Scientist: The target is the CRISPR type III-B/RAMP module-associated protein Cmr5 from Methanocella: MYSTTKELSRYRDLIIRDAVNRFRGAAYFAGKGQPPEDIAHAVCEGLMDLLMEPSQARDVATVRRYMEWLYNLIRKEGKKTDTTIRFLDEFEEIITRRLDNKQDAEVDVFFEICREIVENKHKQLIGKP

The starting binder is an antibody Fv: VH: QVQLQESGPGLVAPSQSLSITCTVSGFPLSKIYANWVRQPPGKGLEWLGMIGRHGGTDYNSALKSRLSISKDNSKSQVFLKMNSLHTDDTARYYCARIENGALAYWGQGTTLTVSS VL: DIVLTQSPASLSASVGETVTITCRASGNVNSLLAWYQQKQGKSPQLLVYYADKLADGVPSRFSGSGSGTQYSLKINSLQPDDFGSYYCQHEYGGKLTFGGGTKLEIK

A model of the two together, with the target as the first chain:
Amino acid sequence: MYSTTKELSRYRDLIIRDAVNRFRGAAYFAGKGQPPEDIAHAVCEGLMDLLMEPSQARDVATVRRYMEWLYNLIRKEGKKTDTTIRFLDEFEEIITRRLDNKQDAEVDVFFEICREIVENKHKQLIGKP
Amino acid sequence: QVQLQESGPGLVAPSQSLSITCTVSGFPLSKIYANWVRQPPGKGLEWLGMIGRHGGTDYNSALKSRLSISKDNSKSQVFLKMNSLHTDDTARYYCARIENGALAYWGQGTTLTVSS
Amino acid sequence: DIVLTQSPASLSASVGETVTITCRASGNVNSLLAWYQQKQGKSPQLLVYYADKLADGVPSRFSGSGSGTQYSLKINSLQPDDFGSYYCQHEYGGKLTFGGGTKLEIK
Repeated sequence: MYSTTKELSRYRDLIIRDAVNRFRGAAYFAGKGQPPEDIAHAVCEGLMDLLMEPSQARDVATVRRYMEWLYNLIRKEGKKTDTTIRFLDEFEEIITRRLDNKQDAEVDVFFEICREIVENKHKQLIGKP
Repeated sequence: QVQLQESGPGLVAPSQSLSITCTVSGFPLSKIYANWVRQPPGKGLEWLGMIGRHGGTDYNSALKSRLSISKDNSKSQVFLKMNSLHTDDTARYYCARIENGALAYWGQGTTLTVSS
Repeated sequence: DIVLTQSPASLSASVGETVTITCRASGNVNSLLAWYQQKQGKSPQLLVYYADKLADGVPSRFSGSGSGTQYSLKINSLQPDDFGSYYCQHEYGGKLTFGGGTKLEIK
């Protein structure tokens, strides 16, 4: 019934700890006036909380607002959307290696939504040439 | 259902390079976390590295300078490359898939002998 | 880095006995610990994941337990097919660590 939420809840702190360790040395949150590890911790907690909501109850508008905020927060290192997508891909991988195929599919849907929001935000900012 | 099969050269001289292929069937390679593990004769298991769904890699810190893992999703193949071989690299090499944080599926392994 | 120490390194037991193998972690692994069986000449096979969950097809006479830094694999009613080597394993930050192994010999 809620096996993905239960498994994620069981390993939430481990996932967040691994993610903070992965991202503290990366440029994603550098130069933001706070230690990058504190920002990474807050960002990853928020994403985990959104992911752990049951999919029927998940508020897409809340996910969109969070992802647009994250897009604006992440430091750019080249092509505009690639840095945010790379962060999402890395965080997703930290989560999904702890799941089975059923739970993995549910997480995949969530992160696909996140990536679509980021791509749409990028298109809005750069407009069409 | 999910099957992994390693293939490699069998015998290689010291200082040469190793290339081993893992062929995955029964499940899309694009959805798995592929791992390489080796076992020297009469000894325990040693993890070598992993490649994730989106191509990110992690390696055993002691071997990182000599290892490279890559994949081709369209061929369902994972590749392990190791440079500067020495006789201590003699081992059986396995590919394995993570599920639920553990190596749930293992190949049969392929033996590499490094000898002059 | 987490170091996993298995004990005993080797163990002899008779068919029908109950045996326990332990795995001590150098730091808290939060029950993200797996057990594998490897019979001579064969690939390892997953027995237990998340400290206490049996993998598909594993007989119920196998059980895992533990938390924090202390974990155990118990084999009830030992069968001739159970002899071989047993390994614990932990994953942290994408890197896997195996214990040194326990060789189980049937008398």

Where does it sit?

Colleague: Across a highly charged helical surface and the target's L99–N101 loop. Binder residues carry H: or L: for heavy or light chain, numbered sequentially along each, and target residues have no prefix. All structures and changes in binding here are computed, not measured. Each mutant is compared with the template, the best design so far.

Scientist: In CDR-L2, L:Y50 rests against Y11 and hydrogen-bonds to the R98 backbone. What does L:Y50I do?

Colleague: It makes a far poorer predicted binder, with no reliable placement on the target. Isoleucine has neither ring nor hydroxyl, so it probably cannot replace either interaction.

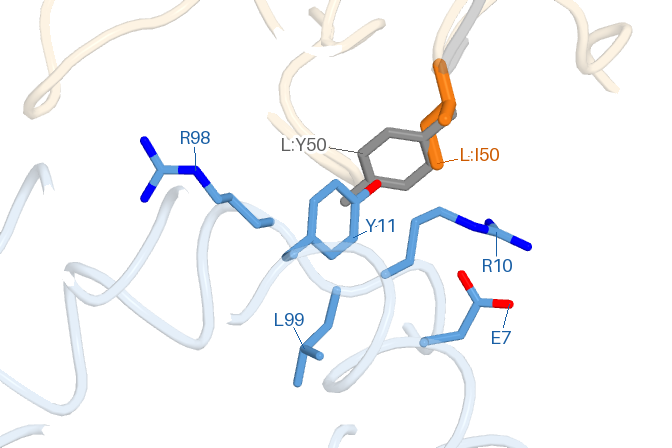
L:Y50I near Y11 and R98, with the old side chain gray, the new one orange and target residues blue. Here and below, any dashes link polar atoms that lie close in one sampled model; a bond that most other predictions lack is treated as absent in the text.

Scientist: H:G52 in CDR-H2 only grazes E93. How about H:G52T?

Colleague: This mutant is expected to be a much weaker binder. Its pose is uncertain, but a branched side chain may crowd the loop or disturb a shape that glycine allows.

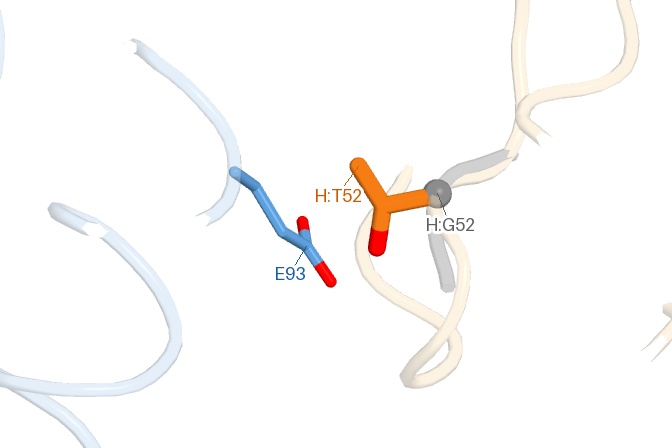
H:G52T beside E93, laid onto the template's pose.

Scientist: H:Y33 in CDR-H1 lies against E93, T96 and R97, hydrogen-bonding to T96 and the E93 backbone. And H:Y33V?

Colleague: A far poorer predicted binder, without a dependable pose. Valine is presumably too short to span those residues, and its side chain cannot hydrogen-bond.

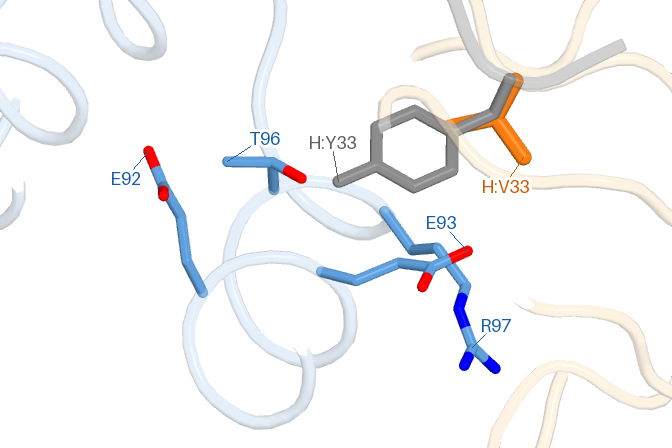
H:Y33V with E93, T96 and R97.

Scientist: H:N100 in CDR-H3 hydrogen-bonds to the backbones of L99 and D100. What follows from H:N100Q?

Colleague: We expect a weaker binder. Glutamine touches R98, L99 and D100, but those bonds disappear. Its extra length may keep the two loops from meeting closely.

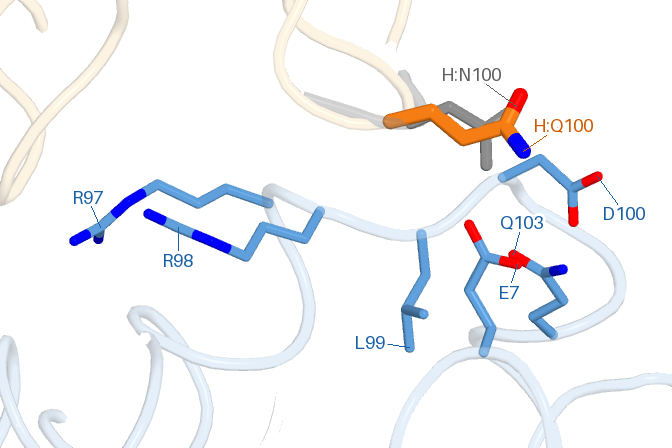
H:N100Q with R98, L99 and D100.

Scientist: H:R53 in CDR-H2 forms salt bridges with E92, D104 and D108, and its backbone bonds to E93. What about H:R53H?

Colleague: It is a poorer predicted binder, and its position is unresolved. Histidine, shorter and mostly neutral, seems ill suited to this acidic cluster.

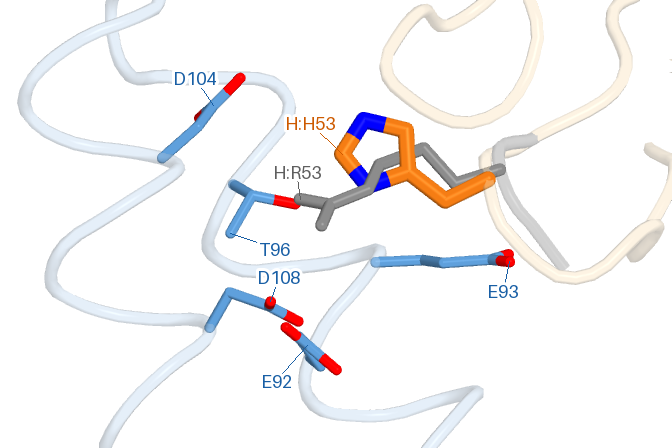
H:R53H among E92, D104 and D108.

Scientist: H:I98 in CDR-H3 leans on R97. How does H:I98L fare?

Colleague: It is a better predicted binder and becomes the template. Leucine still leans on R97, now joined by H:M50, while L:N30 gains a hydrogen bond to R17 and the L:G93 backbone one to D18. Moving the branch point may let the neighbors settle more snugly.

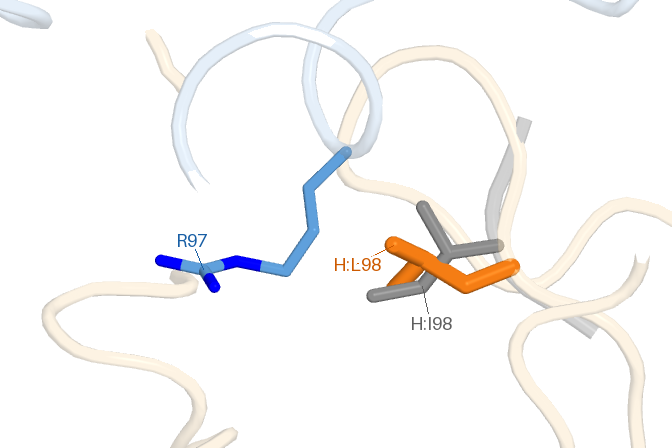
H:I98L beside R97.

Scientist: The L:G93 backbone, in CDR-L3, bonds to D18 and R22. What happens with L:G93E?

Colleague: The mutant is expected to be a weaker binder. Glutamate hydrogen-bonds to N21, but the backbone bonds vanish and its charge sits near D18, which probably repels it.

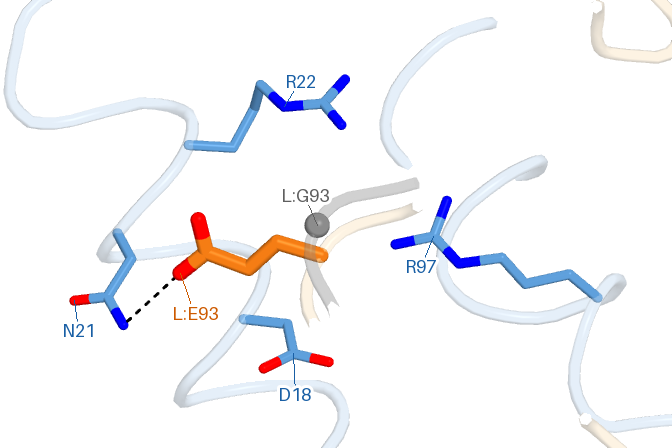
L:G93E with D18, N21 and R22.

Scientist: H:H54 in CDR-H2 touches D89 and E93, hydrogen-bonds to E92, and bonds to E93 through its backbone. And H:H54F?

Colleague: That gives a poorer predicted binder. Phenylalanine touches all those acids and keeps the backbone bond, but loses the bond to E92. A nonpolar ring is likely a worse neighbor for carboxylates.

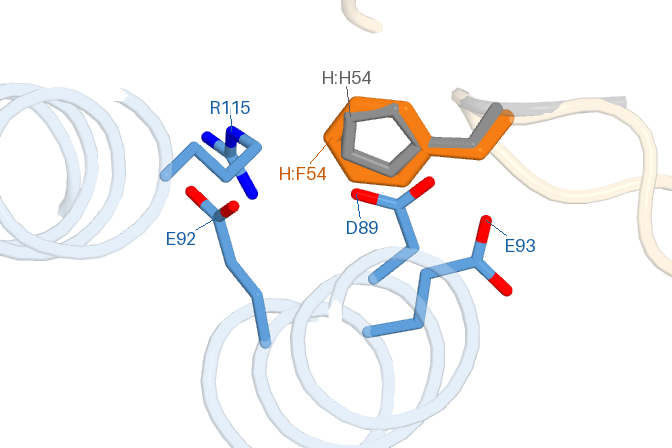
H:H54F with D89, E92 and E93.

Scientist: L:Y92 in CDR-L3 covers L14 and D18. What does L:Y92G do?

Colleague: It is expected to be a weaker binder. Glycine merely brushes R98, and L:Y50 stops packing against that arginine. Removing the ring probably leaves a gap over the helix.

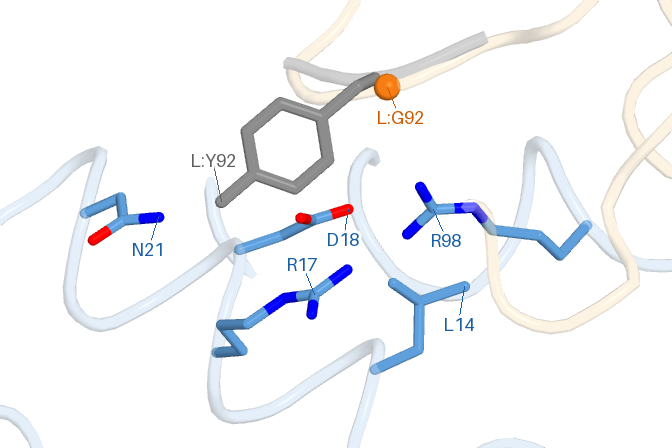
L:Y92G with L14, D18 and R98.

Scientist: L:K53 in CDR-L2 sits near R10, another positive charge. How about L:K53R?

Colleague: This is a better predicted binder, so the swap joins H:I98L in the template. Arginine is still near R10, but it rests on Y2 and forms a salt bridge with E7. Its longer reach and flat tip plausibly make that possible.

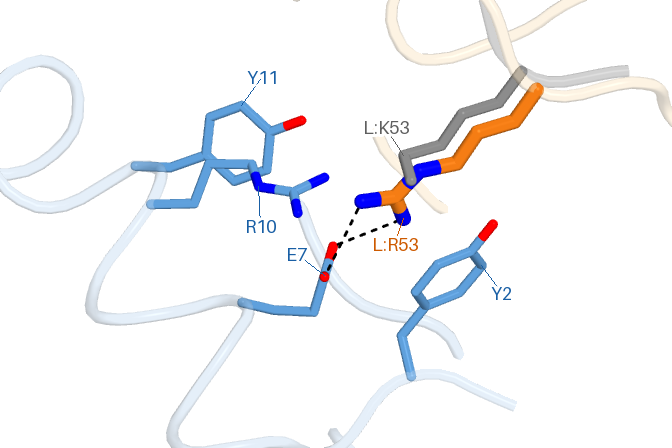
L:K53R with Y2, E7 and R10.

Scientist: In this template, H:H54 touches D89 and E93 and keeps its backbone bond to E93. What does H:H54F do here?

Colleague: Again it is a poorer predicted binder. The ring meets D89, E92 and E93, while L:Y92 and L:G93 lose contacts elsewhere. There is no E92 bond to lose this time, which suggests a more general preference for polarity.

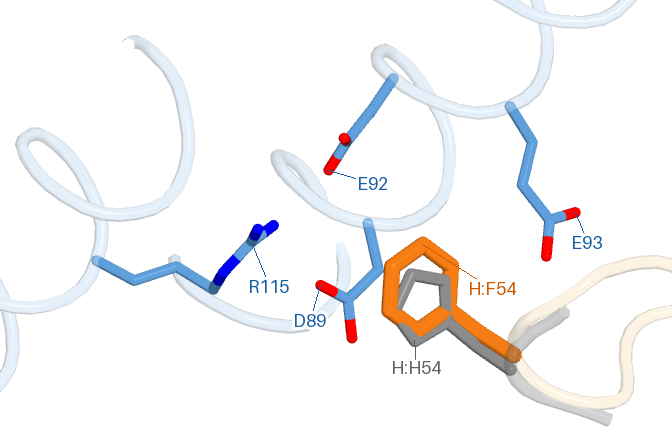
H:H54F on the updated template, with D89, E92 and E93.

Scientist: H:N100 now packs against D100, besides bonding to the L99 and D100 backbones. And H:N100S?

Colleague: It is a comparable predicted binder, and the template stays. Serine gives up the packing but preserves the bonds that glutamine lost, so a short polar side chain seems sufficient.

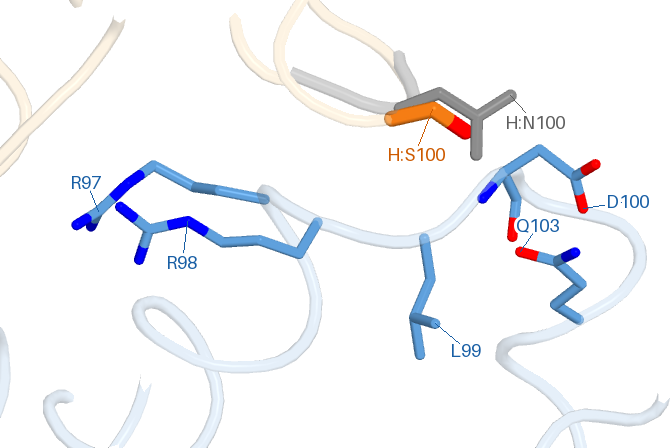
H:N100S with L99 and D100.

Scientist: H:D58 in CDR-H2 forms a salt bridge with R22. What comes of H:D58V?

Colleague: We expect a weaker binder. Valine finds no lasting partner, and L:L32 and L:Y92 lose contacts. Giving up the negative charge near R22 may be the cost.

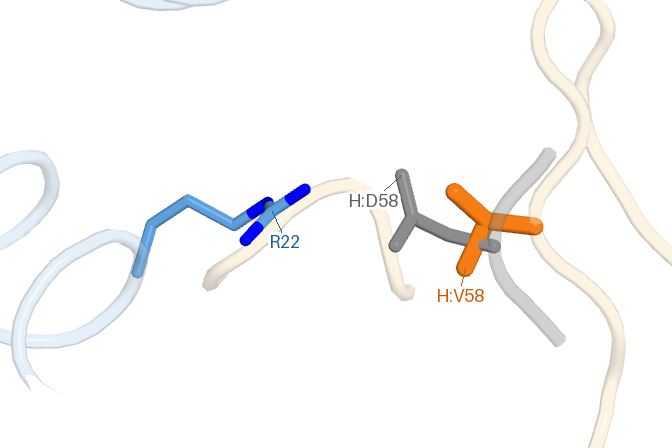
H:D58V near R22.

Scientist: The L:G93 backbone now bonds only to D18. How does L:G93E fare on this template?

Colleague: Once more it is a poorer predicted binder. Glutamate faces D18 without the backbone bond, and H:M50 loses touch with R97, as it did before. Charge repulsion remains a plausible cause.

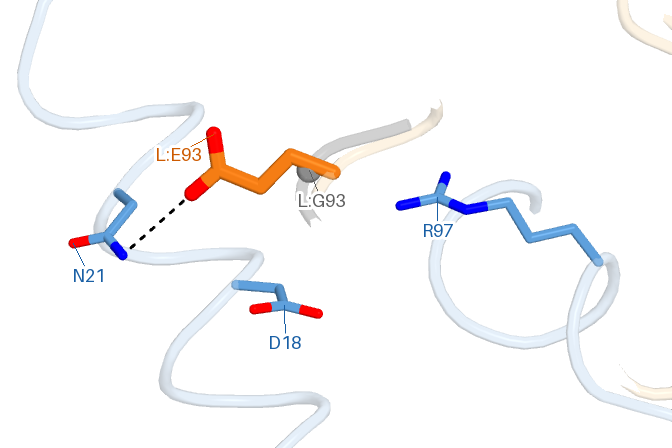
L:G93E on the updated template, with D18, N21 and R97.

Scientist: Back at H:D58, the partner of R22, what about H:D58W?

Colleague: It is expected to be a much weaker binder. Tryptophan presses against R22, E93 and R97, and new backbone bonds appear, but the salt bridge goes and H:E99 and L:Y92 lose contacts. Like valine it lacks the charge, and its bulk may also shift the interface.

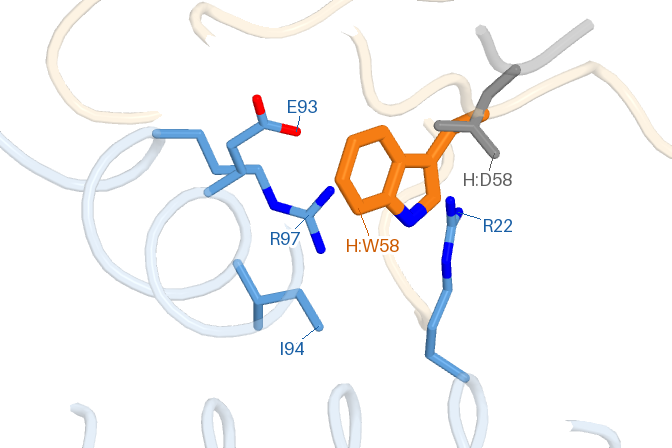
H:D58W with R22, E93 and R97.

Scientist: H:Y33 currently touches E93, T96 and R97 and hydrogen-bonds to T96. What does H:Y33H do?

Colleague: It gives a better predicted binder and enters the template. Histidine keeps the T96 bond and the packing on E93 and R97. H:R53, H:H54 and H:G55 gain contacts, though some others lapse. A smaller polar ring may let CDR-H2 approach while preserving what valine could not.

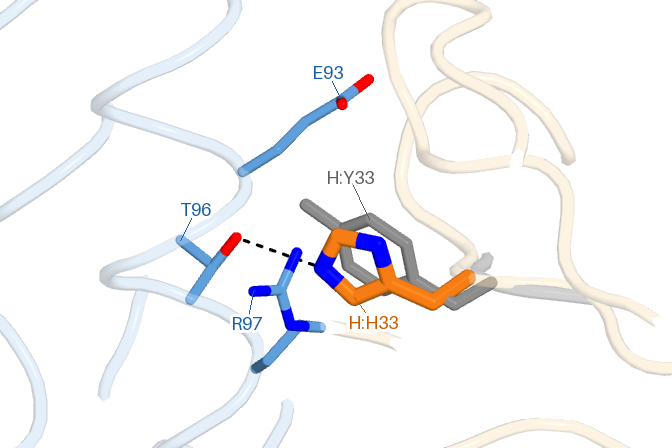
H:Y33H with E93, T96 and R97.

Scientist: H:E99 in CDR-H3 touches D100 and hydrogen-bonds to the N101 backbone. And H:E99Q?

Colleague: It is a similar predicted binder, so the template is unchanged. Glutamine still touches D100 but loses the bond, while H:R97 gains one to N101, perhaps compensating.

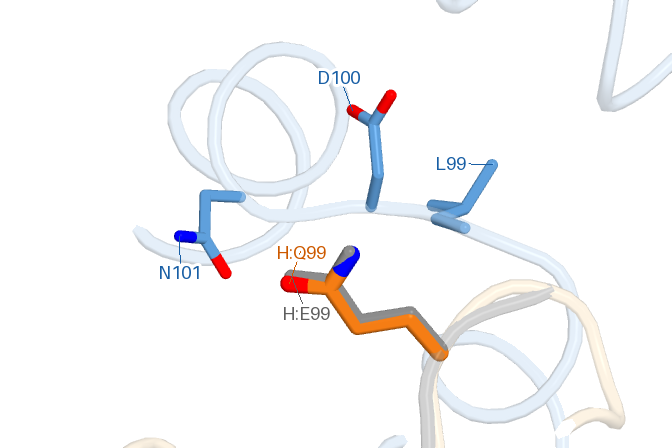
H:E99Q with D100 and N101.

Scientist: Which design is best overall?

Colleague: H:Y33H+H:I98L+L:K53R, a far better predicted binder than the start, with a confidently modelled interface: VH: QVQLQESGPGLVAPSQSLSITCTVSGFPLSKIHANWVRQPPGKGLEWLGMIGRHGGTDYNSALKSRLSISKDNSKSQVFLKMNSLHTDDTARYYCARLENGALAYWGQGTTLTVSS VL: DIVLTQSPASLSASVGETVTITCRASGNVNSLLAWYQQKQGKSPQLLVYYADRLADGVPSRFSGSGSGTQYSLKINSLQPDDFGSYYCQHEYGGKLTFGGGTKLEIK

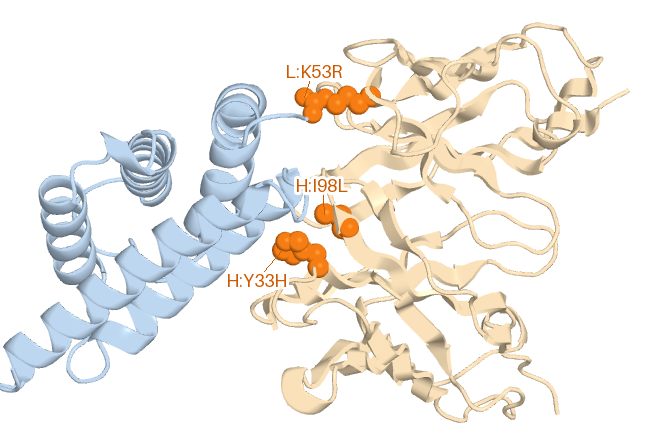
The final complex, with the target pale blue, the binder pale orange and the changed side chains as orange spheres.

Scientist: So what does this target want from a binder?

Colleague: Along the helix from D89 to R97 and the nearby acids, the predictions favor a small polar ring at H:33, glycine at H:52, arginine at H:53 reaching D104 and D108, and histidine at H:54. Leucine suits H:98 against R97, and a short polar residue at H:100 suits the target's loop backbone. Aspartate is preferred at H:58, although its R22 salt bridge is absent from the final model, so that explanation is tentative.

On the light chain, they favor tyrosine at L:50 against Y11 and R98, tyrosine at L:92 over the helix bearing R17, arginine at L:53 reaching E7, and glycine at L:93. They argue against stripping away contact rings, putting an acid beside D18, lengthening H:100, adding bulk at H:52, or placing hydrophobic side chains at H:54 and H:58.